# A nanobody against an SOS-response transcriptional repressor

Target: MTESIVARNTKRIIDEKCYNKGAIGRKAGYDIKKFSNMLHGRKIITDIDVFNIANALEVEPNELFKE

Starting nanobody (both chains numbered sequentially): QVQLQESGGGLVMTGGSLRLSCAVSGRTFSDMPMAWFRQAPGKEREFVSGMSEKIGLTYSADSVKDRFTISRDKTKNTVYLQMNSLKPEDTAVYYCAATTDTDIDRFLRRSFYAYWGQGTQVTVSS

In silico complex, binder last:
């Protein structure tokens, strides 16, 4: 199964910018369990989720779709 | 029921430009994710450029990102693909696609899109 492109890019940006994963999840409006499930492909990521995550990471949405 | 019809294809020389249009009818749904795909002979249909106005998403494949621009005219319910600096490898049938699916993680994938046009041929000669 193909890894979630949004989850992969979210993890990449968190690492590149030295963000705290838990803090980003809370800033995006998620509890830590829900955010962890998104990042590990156990939850569908919707357009609203992309918007929330992009805002929390302070990036444009297209950054979450880089291959 | 959404219907898509492409136009604007044709023969153009290397370095030339074309503007493809995709007329959307049957339902006005300005917030649908929309994309252009292309299929060259013997190849799989591949993502070219797409957009979702609802979330401010615009994305183009690396091979075209500096040359192709997707846009929309809401008053005409039409999506465009401006293709500049065309190369022979851009030769393909170009398809307009749309969806009401919410699994945006699949935005770059053919399987995300439920509605397709008939395609328009673009041929780029040396």
């Amino acid at each position: 199964m193909t890894e979630s492109i949004v989850a992969r890019n979210t993890k990449r940006i968190i690492d590149e910018k030295c963000y705290n994963k838990g803090a980003i999840g809370r800033k995006a409006g998620y509890d830590i369990k829900k955010f962890s499930n998104m990042l590990h492909g156990r939850k569908i990521i919707t357009d609203i989720d992309v918007f929330n995550i992009a805002n929390a990471l302070e990036v444009e949405p297209n950054e979450l779709f880089k291959e | 029921q959404v219907q898509l019809q492409e136009s604007g294809g044709g023969l153009v020389m290397t370095g030339g430009s074309l503007r493809l249009s995709c007329a959307v009818s049957g339902r006005t749904f300005s917030d649908m994710p929309m994309a252009w795909f292309r299929q060259a002979p013997g190849k799989e249909r591949e993502f070219v450029s797409g957009m979702s106005e609802k979330i401010g998403l615009t994305y183009s494949a690396d091979s075209v990102k500096d040359r192709f621009t997707i846009s929309r005219d809401k008053t005409k319910n039409t999506v465009y693909l401006q293709m500049n600096s065309l190369k022979p490898e851009d030769t393909a049938v170009y398809y307009c696609a749309a969806t009401t699916d919410t699994d945006i993680d699949r935005f770059l994938r053919r399987s995300f899109y439920a509605y397709w046009g008939q395609g328009t041929q673009v041929t780029v000669s040396s």

Every structure and binding effect described here is computed, not measured.

## Round 1

Problem: How does predicted binding shift, if at all, with Tyr59Asn in the binder?

Solution: It shifts sharply downward. Tyr59, in CDR2, lies against target Asn62, Phe65 and Lys66 and hydrogen-bonds to the Phe65 backbone. The variant has no reliable placement, perhaps because asparagine lacks the ring's reach and surface.

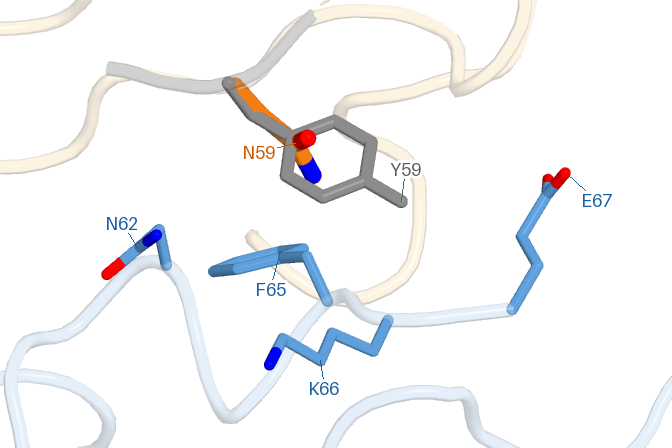
Tyr59Asn, overlaid on the earlier pose, near target Asn62, Phe65 and Lys66, with the old side chain gray, the new orange and target residues blue. In every panel, a dashed line is a polar contact in that particular model; the text goes by what most predictions agree on, which may be fewer bonds.

## Round 2

Problem: Could Lys54Ala with Phe107Arg cost the binder some grip?

Solution: Yes, the predicted grip loosens greatly. The swaps remove CDR2's salt bridge to target Asp47 and a CDR3 ring touching target Phe65. The resulting pose is uncertain, and either loss could be responsible.

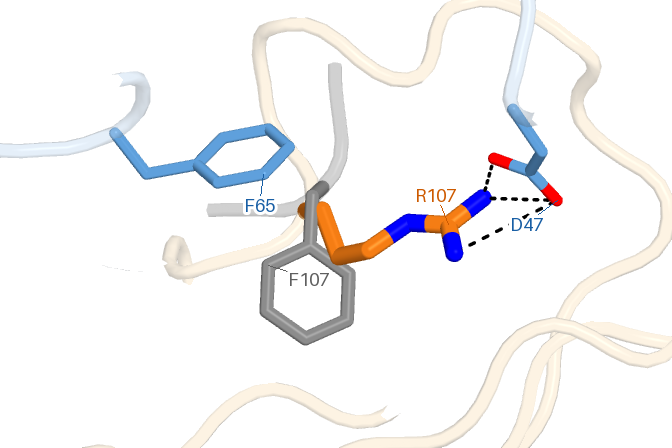
Phe107Arg, with target Asp47 and Phe65.

## Round 3

Problem: Where does Leu57Ile with Thr58Arg stand relative to the working design?

Solution: Far behind in predicted binding. In CDR2, Leu57 rests against target Pro61, Asn62 and Phe65, while Thr58 only grazes Asn62. No dependable pose emerges; earlier branching at 57 or added bulk and charge at 58 may interfere.

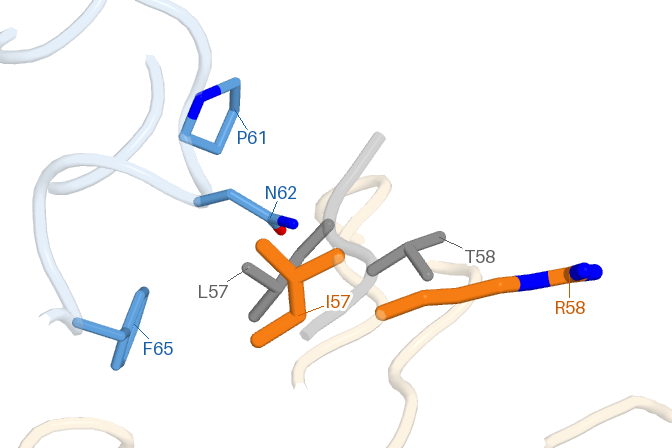
Leu57Ile and Thr58Arg, with target Pro61, Asn62 and Phe65.

## Round 4

Problem: True or false: Ile55Tyr with Asp105Met weakens predicted binding.

Solution: True, by a wide margin. Binder Ile55 contacts target Asp47, Val50 and Phe51, while binder Asp105 hydrogen-bonds to target Ser4 and the Ile5 and Val6 backbone. The variant cannot be placed confidently. Tyrosine may crowd its patch, and methionine is poorly suited to those bonds.

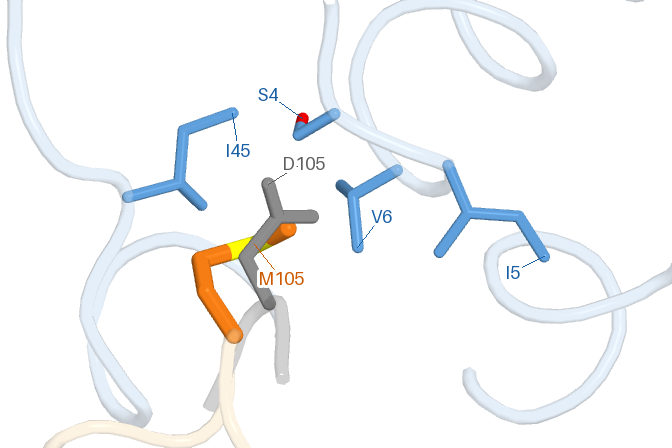
Asp105Met, with target Ser4, Ile5 and Val6.

## Round 5

Problem: Describe the change in predicted affinity from Leu57Arg with Ile104Arg.

Solution: It falls steeply. Ile104, in CDR3, touches target Thr46, Asp47, Val50 and Phe65 and pairs its backbone with Ile45. Both swaps put long, charged side chains on largely nonpolar surfaces, which may explain why no convincing pose appears.

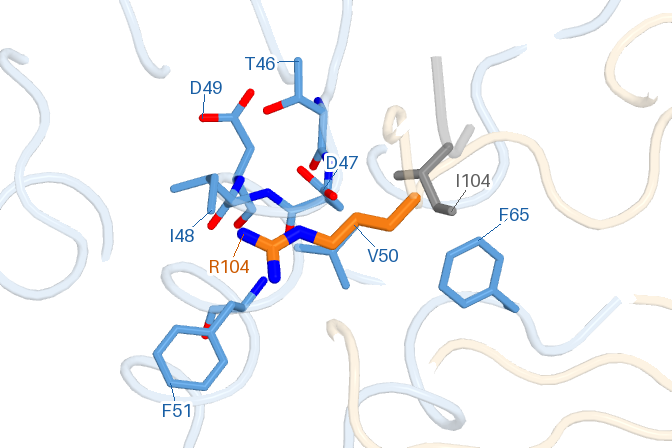
Ile104Arg, overlaid on the earlier pose, near target Asp47, Val50 and Phe65.

## Round 6

Problem: Does Ile104Val with Arg109Phe bind more tightly than the working design?

Solution: No, predicted binding is weaker. Val104 keeps isoleucine's packing partners but loses the backbone bond to target Ile45, while binder Thr102 gains contact and a backbone bond with target Asp47. In CDR3, Arg109 only brushes target Thr2, whereas Phe109 meets Ile5. These mixed changes leave the decline unexplained.

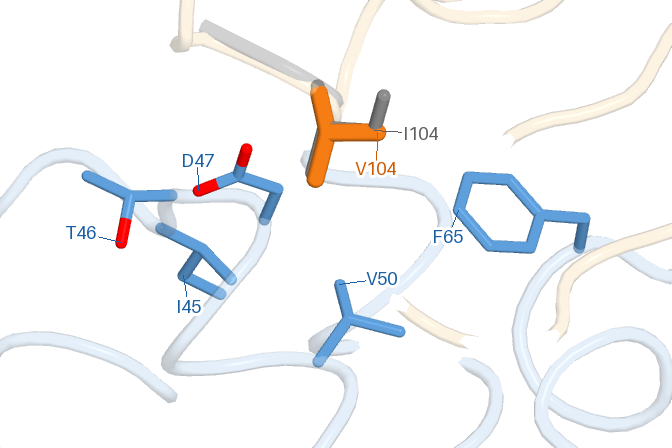
Ile104Val, with target Ile45, Asp47, Val50 and Phe65.

## Round 7

Problem: How does predicted binding shift with Asp103Glu and Ile104Val?

Solution: It shifts upward, and both swaps enter the working design. Glu103 touches target Ile44, as aspartate does. Val104 gives up target Ile45 and Thr46 but keeps Asp47, Val50 and Phe65. Binder Thr102 again bonds to the Asp47 backbone, suggesting that the smaller valine lets CDR3 settle differently. Since valine also appears in Round 6, its companion swap evidently matters.

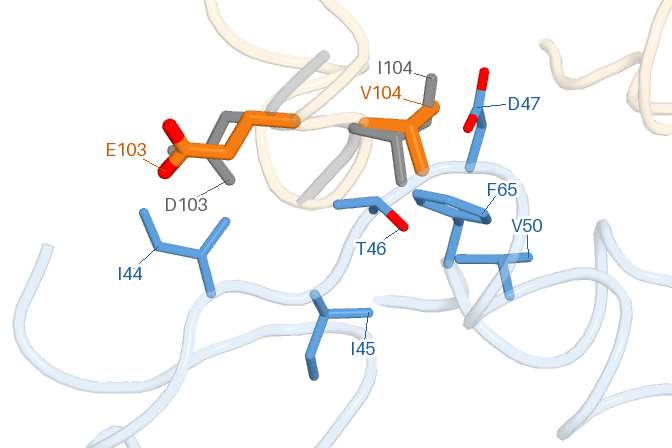
Asp103Glu and Ile104Val, with target Ile44, Asp47, Val50 and Phe65.

## Round 8

Problem: Could Asp105Ser cost the binder some grip?

Solution: Yes, the modelled grip loosens severely. Serine touches only target Val6, losing aspartate's hydrogen bonds to the Ser4–Val6 stretch. Binder Val104 picks up target Thr46, but binder Thr102 stops packing against Asp47. Serine is probably too short to anchor this part of CDR3.

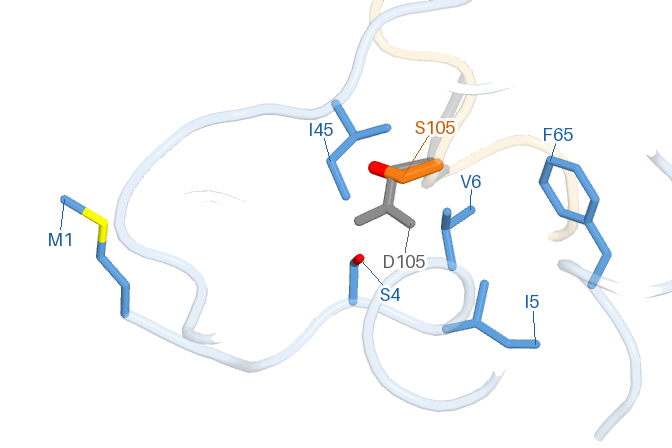
Asp105Ser, with target Ser4, Ile5 and Val6.

## Round 9

Problem: Where does Leu57Val with Phe107Tyr stand relative to the working design?

Solution: Far behind in predicted binding. Both original side chains touch target Phe65, and the variant's placement is unresolved. Valine may fall short, or tyrosine's hydroxyl may fit poorly.

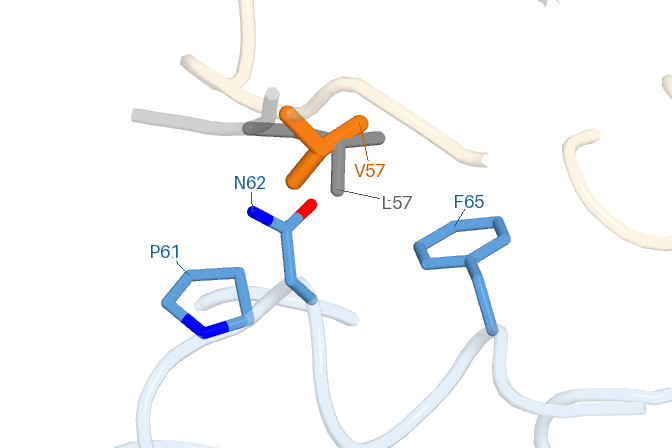
Leu57Val, with target Pro61, Asn62 and Phe65.

## Round 10

Problem: True or false: Leu108Arg weakens predicted binding.

Solution: True, and greatly. This CDR3 position keeps its contact with target Glu67 and adds a salt bridge, while binder Tyr59 loses target Lys66. A charge pair at the chain's end, likely exposed to water, may not repay the loss of leucine's nonpolar surface.

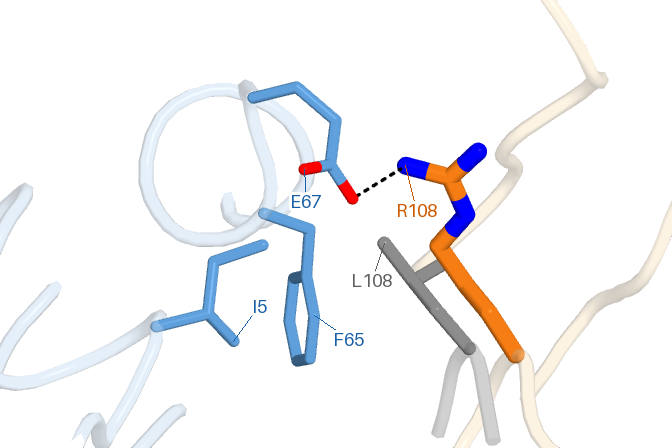
Leu108Arg, with target Ile5, Phe65 and Glu67.

## Round 11

Problem: Describe the change in predicted affinity from Ser52Tyr.

Solution: It rises, and the swap is kept. Ser52, in CDR2, has no lasting target contact, whereas tyrosine lies against target Asp47 and hydrogen-bonds to it. Binder Lys54 stops packing there but retains its salt bridge. Tyrosine's length probably brings its hydroxyl within reach of the carboxylate.

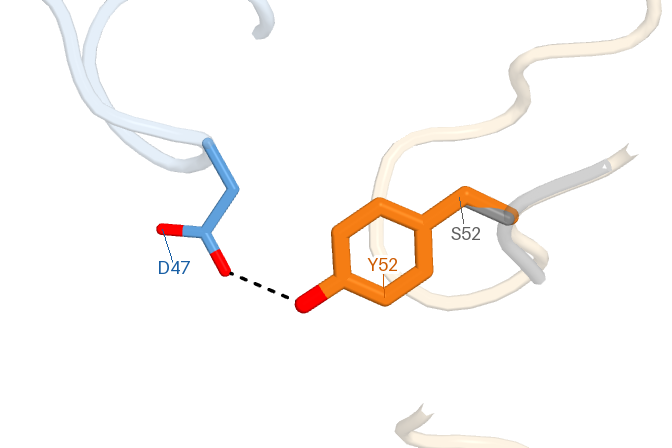
Ser52Tyr, with target Asp47.

## Round 12

Problem: Does Glu103Trp with Phe107Val bind more tightly than the working design?

Solution: No, predicted binding is much weaker. Position 103 still touches target Ile44 and 107 still touches Phe65, but binder Tyr59 loses target Asn62. Tryptophan's bulk or valine's smaller surface could unsettle the fit.

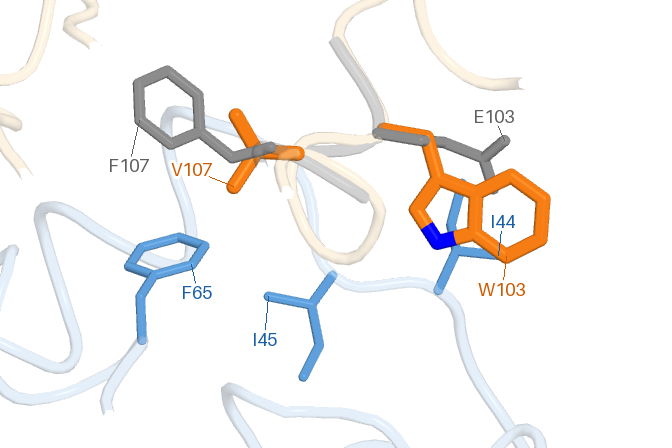
Glu103Trp and Phe107Val, with target Ile44, Ile45 and Phe65.

## Round 13

Problem: How does predicted binding shift with Gly56Ser and Leu57Asn?

Solution: It shifts far downward. Position 56 only skims target Pro61, before and after. Asn57 keeps Pro61 and Phe65 and bonds to the Asn62 backbone, and binder Thr58's backbone also bonds to Asn62. The new bonds may not offset losing leucine's nonpolar character or glycine's flexibility.

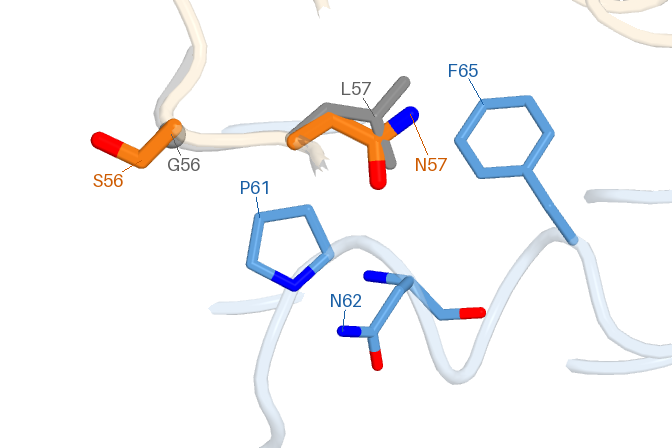
Gly56Ser and Leu57Asn, with target Pro61, Asn62 and Phe65.

## Round 14

Problem: Could Thr58Ile cost the binder some grip?

Solution: No, the predicted grip stays about the same, and the working design retains threonine. Either residue merely grazes target Asn62, so this side chain probably contributes little.

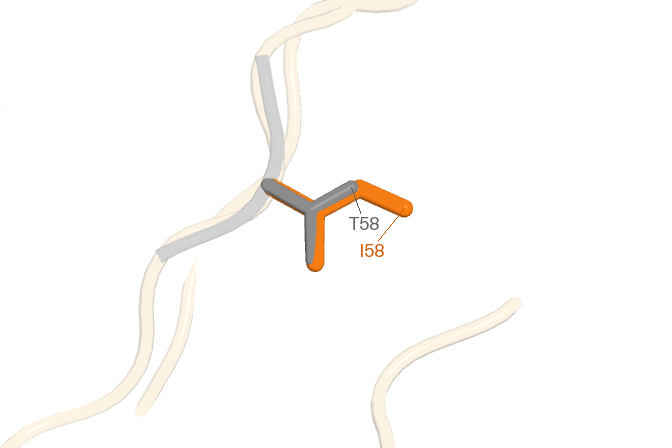
Thr58Ile, with no target residue close enough to draw.

## Round 15

Problem: Where does Leu57Phe stand relative to the working design?

Solution: Far behind in predicted binding. Phenylalanine meets the same target residues, Pro61, Asn62 and Phe65, but binder Tyr59 loses target Lys66. The larger ring may nudge its neighbour aside, suggesting that shape matters here as well as hydrophobicity.

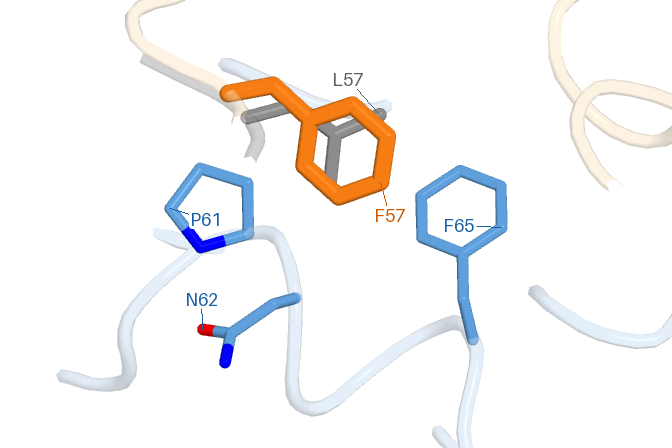
Leu57Phe, with target Pro61, Asn62 and Phe65.

## Round 16

Problem: True or false: Glu103Asp with Val104Ile weakens predicted binding.

Solution: True. Asp103 makes only glancing contact with target Ile44 and Ile45, and Ile104 trades target Val50 for Thr46. Binder Thr102 loses its packing and backbone bond with target Asp47. This reversal supports the Round 7 pair without separating its members.

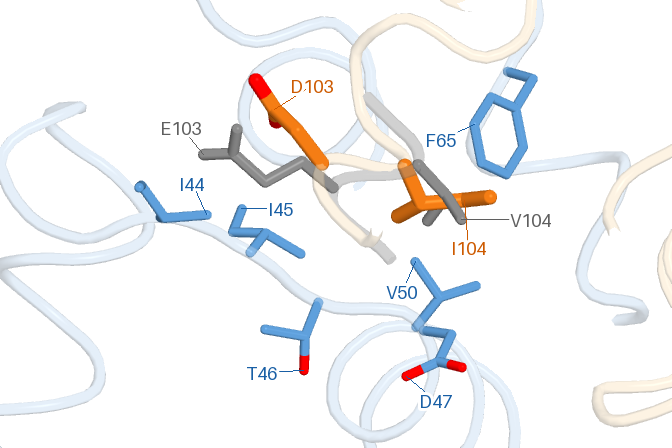
Glu103Asp and Val104Ile, with target Ile44, Thr46, Asp47 and Val50.

## Round 17

Problem: Describe the change in predicted affinity from Phe29Ser with Asp105Gln.

Solution: It rises, and both swaps are kept. Gln105 gives up aspartate's hydrogen bonds to target Ser4 and Val6 but still touches both. It also reaches Ile44 and Ile45, bonding to the Ile45 backbone through its own backbone and side chain, while binder Val104 loses target Val50. Position 29, in CDR1, makes no stable contact either way. Glutamine's longer polar side chain is the likelier cause, though neither swap is tested alone.

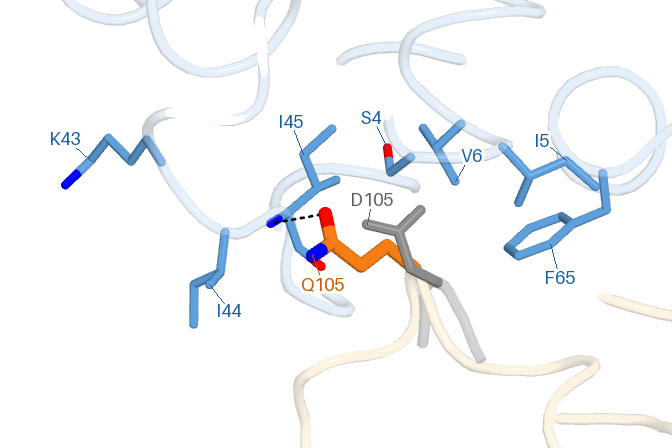
Asp105Gln, with target Ser4, Val6, Ile44 and Ile45.

## What this target wants

The best design carries Phe29Ser, Ser52Tyr, Asp103Glu, Ile104Val and Asp105Gln. It is predicted to bind far better than the start, with a confidently modelled interface.

Final sequence: QVQLQESGGGLVMTGGSLRLSCAVSGRTSSDMPMAWFRQAPGKEREFVSGMYEKIGLTYSADSVKDRFTISRDKTKNTVYLQMNSLKPEDTAVYYCAATTDTEVQRFLRRSFYAYWGQGTQVTVSS

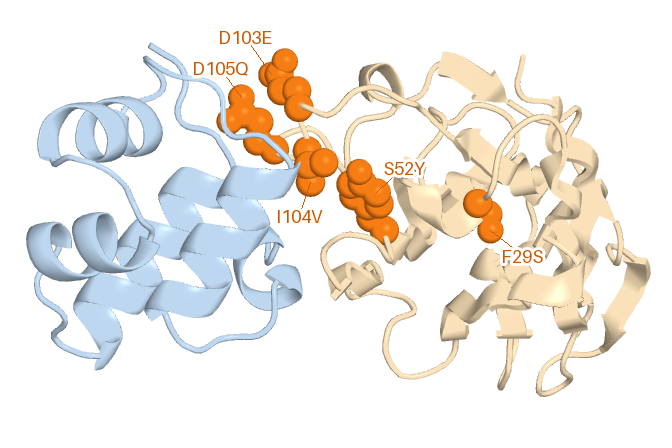
The final complex, with the target pale blue, the binder pale orange and the changed side chains as orange spheres.

Around target Asp47, the predictions favor a hydrogen bond from binder Tyr52, a salt bridge from Lys54 and a backbone bond from Thr102, with nonpolar Ile55 covering target Val50 and Phe51. Around target Phe65, they favor closely fitted nonpolar or aromatic binder side chains: Leu57, Tyr59, Val104, Phe107 and Leu108. Near target Ile44 and Ile45, they favor binder Glu103, in combination with Val104, and a polar residue at 105 long enough to bond to the target backbone, with glutamine in the best design.

The predictions argue against asparagine at binder position 59, serine at 105, arginine at 108 and phenylalanine at 57. Every other replacement of Leu57 or Phe107 also fares badly, though always alongside another swap. Avoid trading well-fitted nonpolar contact for an extra hydrogen bond or salt bridge.